Designing a minibinder against a BolA family transcriptional regulator

The target is a BolA family transcriptional regulator from a Rickettsiales bacterium.

Target sequence: MLEKKRIEEILNISFAPSFLQVIDNSKDHEGHVGVKGNHGETHFYIKMNSDLFKQLNKVQMHQKVYTVLKEEFDRGLHAVQLDLN

Starting binder sequence: MKLKELKKIFEKMIKIVEQVAEDIKNGDDLEGLEEIHVERFEGNSNAERKAQIMLDALSGFDENMSEEEFKKKKKKVRKKLRKEFKEIIKELQ

Nothing here has been measured in the laboratory: all structures and effects on binding are a model's predictions.

1. What happens when the binder takes L33V in a loop and A51Y in helix 2? Predicted binding is weaker. Leu33 reaches the target's Lys58, Val59 and His62, whereas the shorter valine keeps only Lys58. Tyr51 stays against target Tyr66 and hydrogen-bonds to His62, but the binder shifts, and its Gln52 loses its hydrogen bonds to the target. Either mutation could be responsible, and neither is kept.

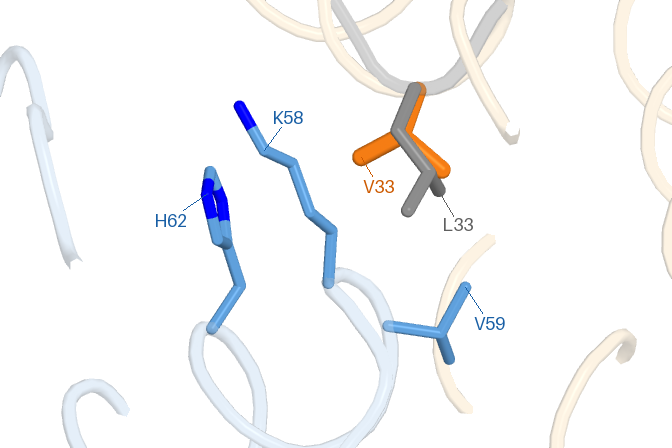
L33V near target Lys58, Val59 and His62, with the old binder overlaid on the new pose, the old side chain gray, the new one orange and target residues blue. These views use one predicted model apiece and draw its polar contacts as dashes; the discussion ignores those that don't recur across predictions.

2. How does E48I, in helix 2, fare? It ranks lower than the start. Glu48 lies against the target's Tyr66, Lys70 and Phe73, and isoleucine retains only the aromatic partners. The binder moves, and its Gln52 again loses its hydrogen bonds, suggesting that the long, flexible glutamate helps seat the helix.

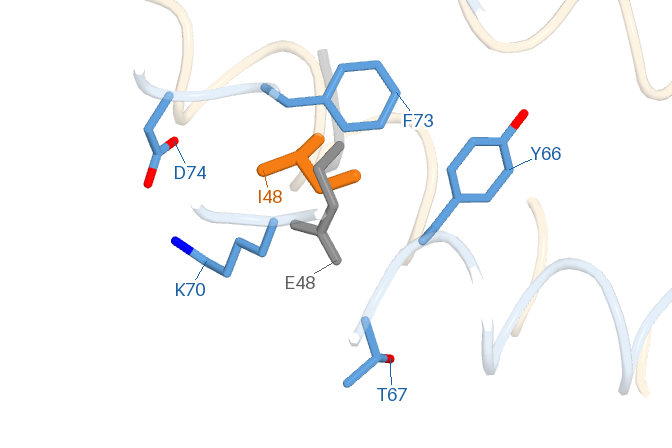
E48I beside target Tyr66, Lys70 and Phe73.

3. What comes of pairing the loop mutation S45P with D56N in helix 2? The pair is expected to reduce affinity. Asn56 hydrogen-bonds to target Gln63, which the aspartate only grazes, but Pro45 gives up the serine's contact with target Asp74. An added hydrogen bond does not guarantee a better design.

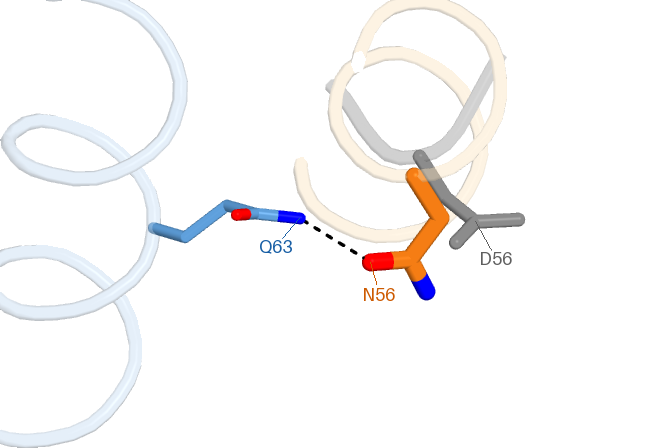
D56N beside target Gln63.

4. Suppose D56N comes with Q52I, also in helix 2? Predicted binding is much weaker. Gln52 hydrogen-bonds to the target's Thr67 and to the backbone of its Gln63, which an isoleucine side chain cannot do. Asn56 bonds to Gln63, but Ile52 finds no lasting partner, and binder Leu55 comes away from target Val59.

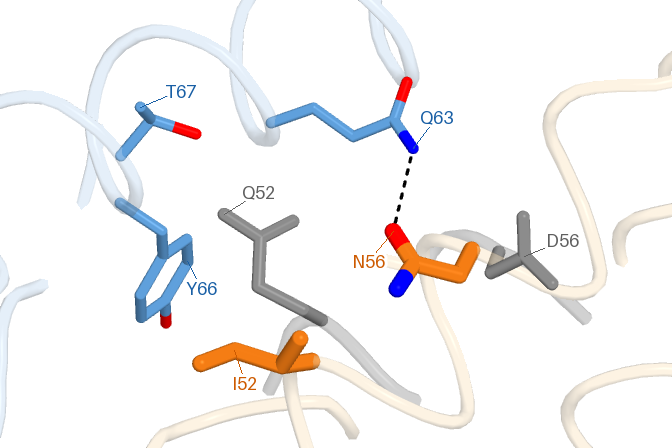
Q52I and D56N with target Gln63, Tyr66 and Thr67.

5. Do the loop mutations L33V and F61I help or hurt? Together they rank far lower than the start, and the binder cannot be placed reliably on the target. Leu33 normally touches the target while Phe61 makes no stable contact, so suspicion falls on the valine, though this pair cannot prove it.

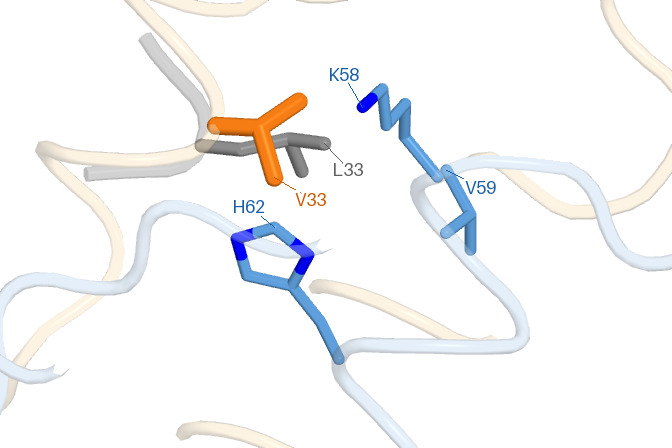
L33V with target Lys58, Val59 and His62.

6. What does Q52I do by itself? It is expected to reduce affinity. The hydrogen bonds from position 52 to target Gln63 and Thr67 disappear, and the isoleucine merely brushes Tyr66. Binder Glu48 also leaves target Tyr66 and Lys70 and sits near the similarly charged Asp74. This spot appears to suit a polar amide.

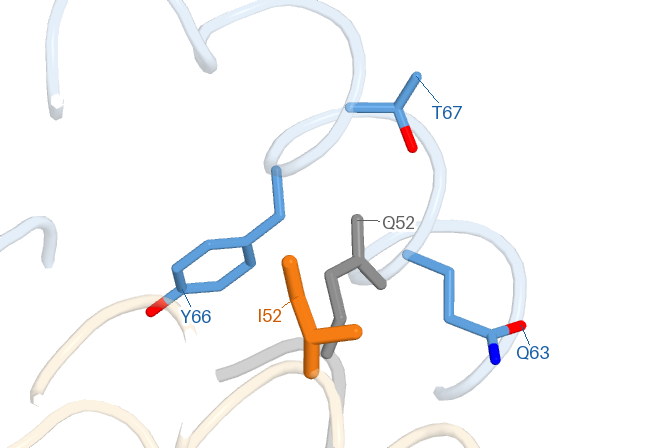
Q52I with target Gln63, Tyr66 and Thr67.

7. How about Q52M together with the loop mutation E34G? This variant ranks lower. Methionine rests against target Gln63 and Tyr66 but does not reproduce the glutamine's hydrogen bonds. Position 34 touches the target only lightly before and after, although glycine may loosen the loop. The two effects cannot be separated.

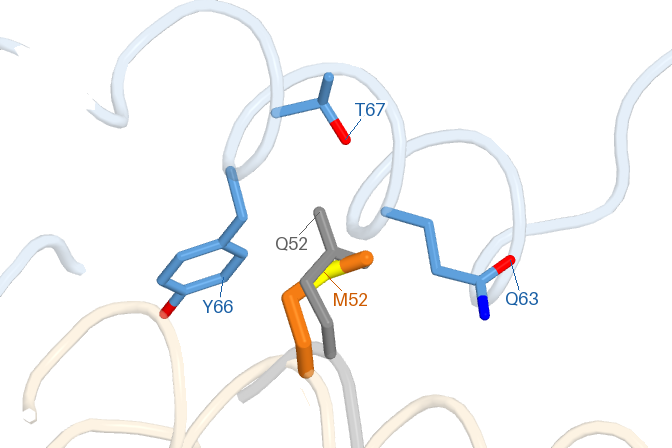
Q52M with target Gln63, Tyr66 and Thr67.

8. Where do V38F, in a loop, and E48D leave the design? Predicted binding is weaker, so the start remains the best design so far. Phe38 only skims target His78 and Ala79. Asp48 keeps target Tyr66 and Phe73 and forms a salt bridge with Lys70, yet binder Gln52 loses its bond to the target backbone. Negative charge alone may not be enough at position 48.

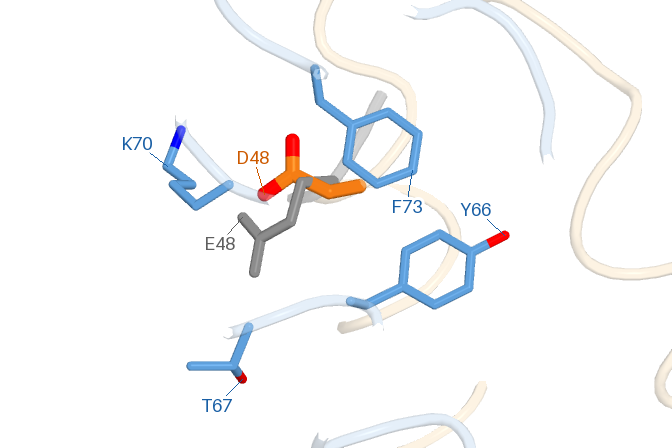
E48D among target Tyr66, Lys70 and Phe73.

9. What follows from the loop mutations I36L and S59A? Predicted binding is stronger, and both are carried forward in the best design so far. Leu36, like the isoleucine, only grazes target Tyr66, while Ala59 lightly touches Val59 and now Gln63. Elsewhere, binder Arg40 settles against target His78, and binder Asp56 hydrogen-bonds to Gln63. The benefit may be indirect, through the shape of the loops, and cannot be assigned to either mutation.

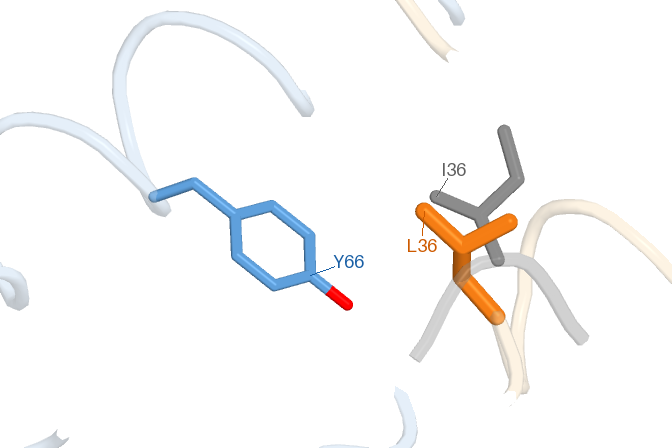
I36L beside target Tyr66.

10. How does this updated binder respond to L33V with E48I? It ranks far lower, and no dependable binding arrangement emerges. Both mutations put a side chain that branches close to the backbone at a contact position, which may disturb the fit, but there are no new contacts to confirm this.

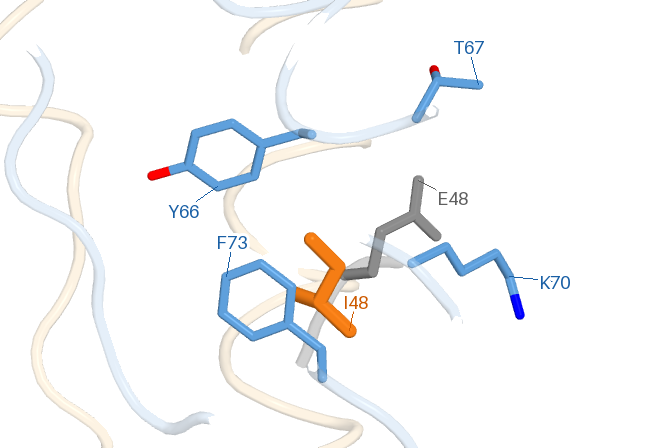
E48I with target Tyr66, Thr67, Lys70 and Phe73.

11. What is the effect of S45P alone? It is expected to reduce affinity. Serine and proline both make only glancing contact with target Asp74, and binder Glu39 and Arg40 even gain contacts, so the interface does not explain the result. Proline may restrict the loop leading into helix 2.

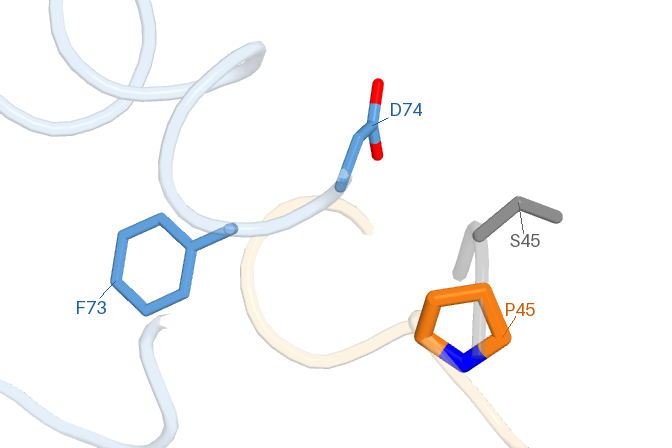
S45P near target Phe73 and Asp74.

12. What if L33V is joined by its loop neighbor L30D? Predicted binding is weaker. Asp30 keeps the leucine's contact with target Lys58 and adds a salt bridge to it. Val33, however, loses target Val59 and the hydrogen bond that Leu33's backbone makes to target His62 in the best design so far. The charge pairing apparently cannot make up for replacing the leucines.

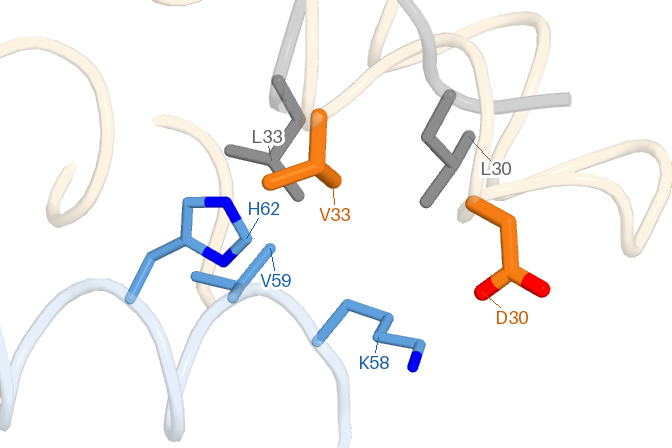
L30D and L33V with target Lys58, Val59 and His62.

13. How does A51Y do on its own? It ranks far lower. Ala51 sits against target Tyr66; tyrosine keeps that contact and hydrogen-bonds to His62, but the binder shifts. Its Leu30, Arg40 and Ala47 lose their respective contacts with target Lys58, His78 and Phe73. Both variants with Tyr51 move the binder, suggesting too little room for a large ring.

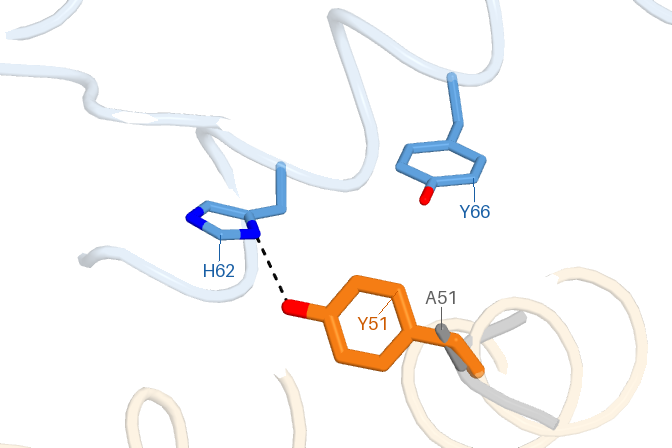
A51Y with target His62 and Tyr66, the old binder overlaid on the new pose.

14. What do E34S and E48I do together? They are expected to reduce affinity greatly. In the best design so far, Glu34 makes a backbone-to-backbone hydrogen bond with Leu82 in a target strand, and serine loses it. Ile48 keeps target Tyr66 and Phe73 but not Lys70, while binder Ala47 leaves Phe73 and binder Gln52 releases the target backbone.

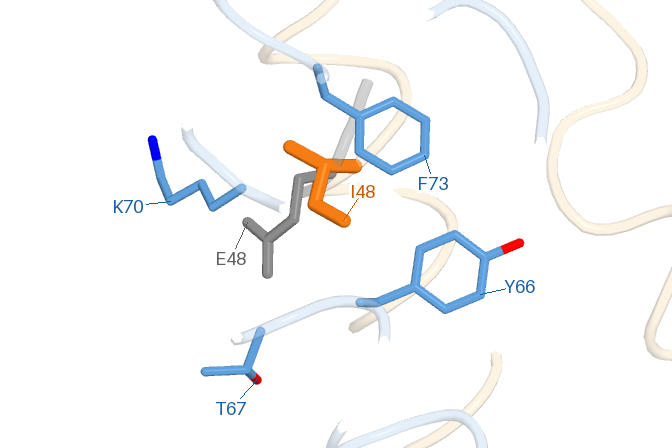
E48I facing target Tyr66, Lys70 and Phe73.

15. And E48I alone, now alongside Leu36 and Ala59? Predicted binding is much weaker. Isoleucine touches target Tyr66, Lys70 and Phe73 just as glutamate does, but binder Ala47 loses Phe73, and binder Gln52 loses its bonds to Gln63 and Thr67. The cost seems to fall on neighboring residues of the helix.

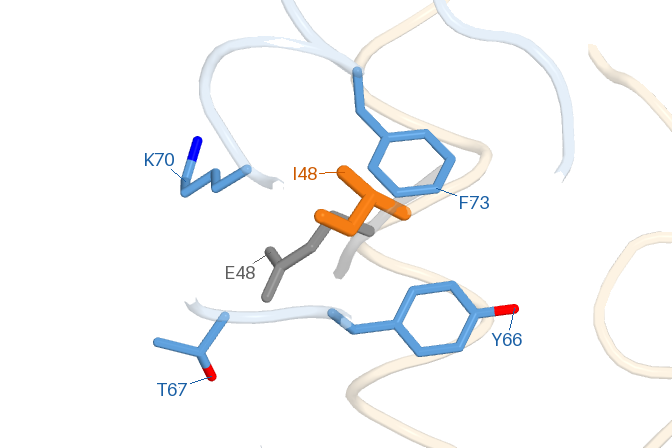
E48I and the nearby target residues Tyr66, Thr67, Lys70 and Phe73.

16. What does F61I do without a partner mutation? It is expected to enhance affinity, and it joins the best design so far. Neither side chain makes lasting contact with the target, and binder Asp56 loses its bond to target Gln63, so the contacts offer no explanation. The smaller residue might alter packing within the binder.

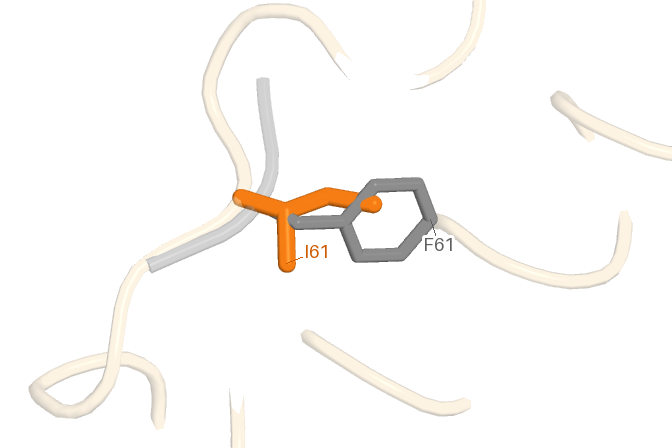
F61I, with no target residue close enough to be drawn.

17. How do L6I, in helix 1, and S45P compare with that design? They rank lower and are dropped. Position 6 has no stable target contact either way, and Pro45 loses the serine's faint touch on target Asp74. The result fits the earlier proline variants, although L6I may contribute.

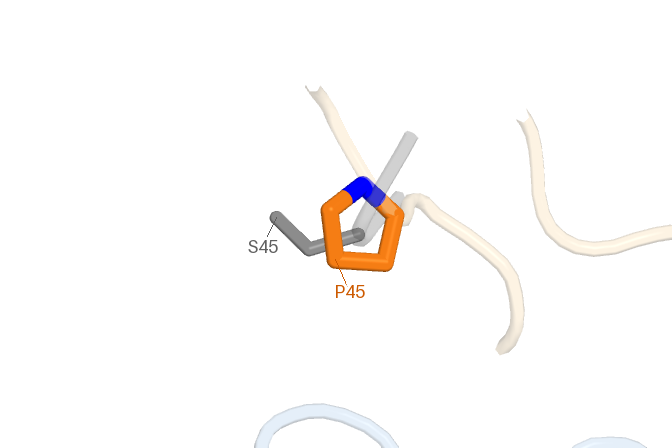
S45P, with no target residue near enough to appear.

18. What results from combining S45P with E48I? Predicted binding is far weaker, and the binder's position becomes too uncertain to read contacts from. Each mutation ranks lower alone on an earlier design, and together they may unsettle helix 2 where it meets target Tyr66, Lys70 and Phe73.

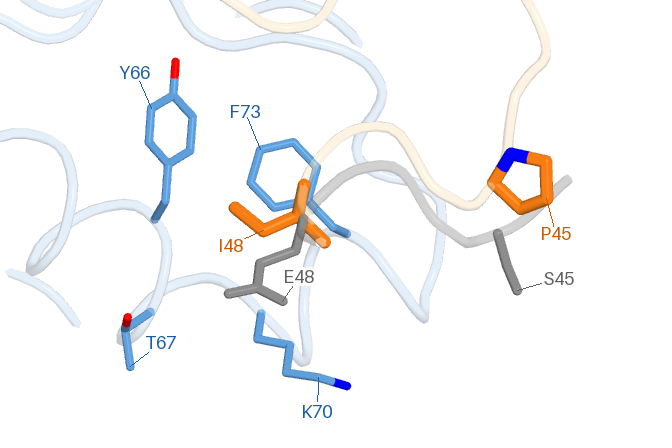
S45P and E48I with target Tyr66, Lys70 and Phe73.

The best design overall carries I36L, S59A and F61I. It ranks far higher than the start, and its interface is predicted with confidence.

Final binder sequence: MKLKELKKIFEKMIKIVEQVAEDIKNGDDLEGLEELHVERFEGNSNAERKAQIMLDALAGIDENMSEEEFKKKKKKVRKKLRKEFKEIIKELQ

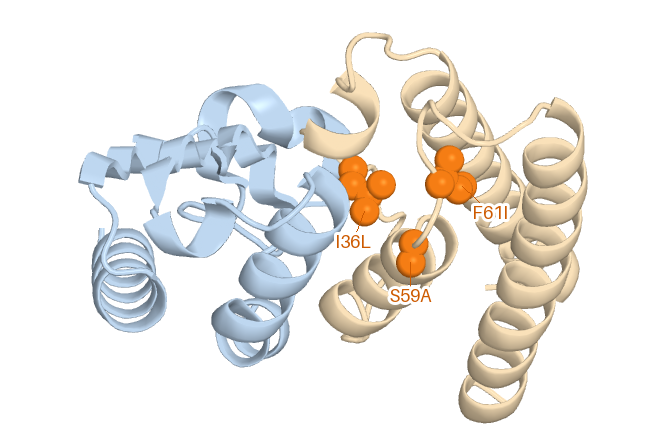
The final complex, with the target pale blue, the binder pale orange and the side chains changed by I36L, S59A and F61I as orange spheres.

The predictions favor a binder whose helix 2 lies along the target's helical surface from Val59 to Phe73. On that binder helix, they favor a glutamate at 48 against target Tyr66, Lys70 and Phe73, a small alanine at 51 against Tyr66, and a glutamine at 52 to hydrogen-bond with Thr67 and the Gln63 backbone. Binder Ala47, Leu55 and Leu58 add nonpolar contacts, though no variant tests them.

In the binder's loops, the favored design has leucines at 30 and 33 against target Lys58, with Leu33 also reaching Val59 and His62. Binder Glu34 pairs its backbone with target Leu82, while binder Glu35 and Arg40 meet target Gln81 and His78, respectively.

The predictions disfavor isoleucine at binder positions 48 and 52, tyrosine at 51, proline at 45 and probably valine at 33, which appears only alongside other mutations. They favor keeping the central contacts intact and making modest changes in loops at or beyond the edge of the interface.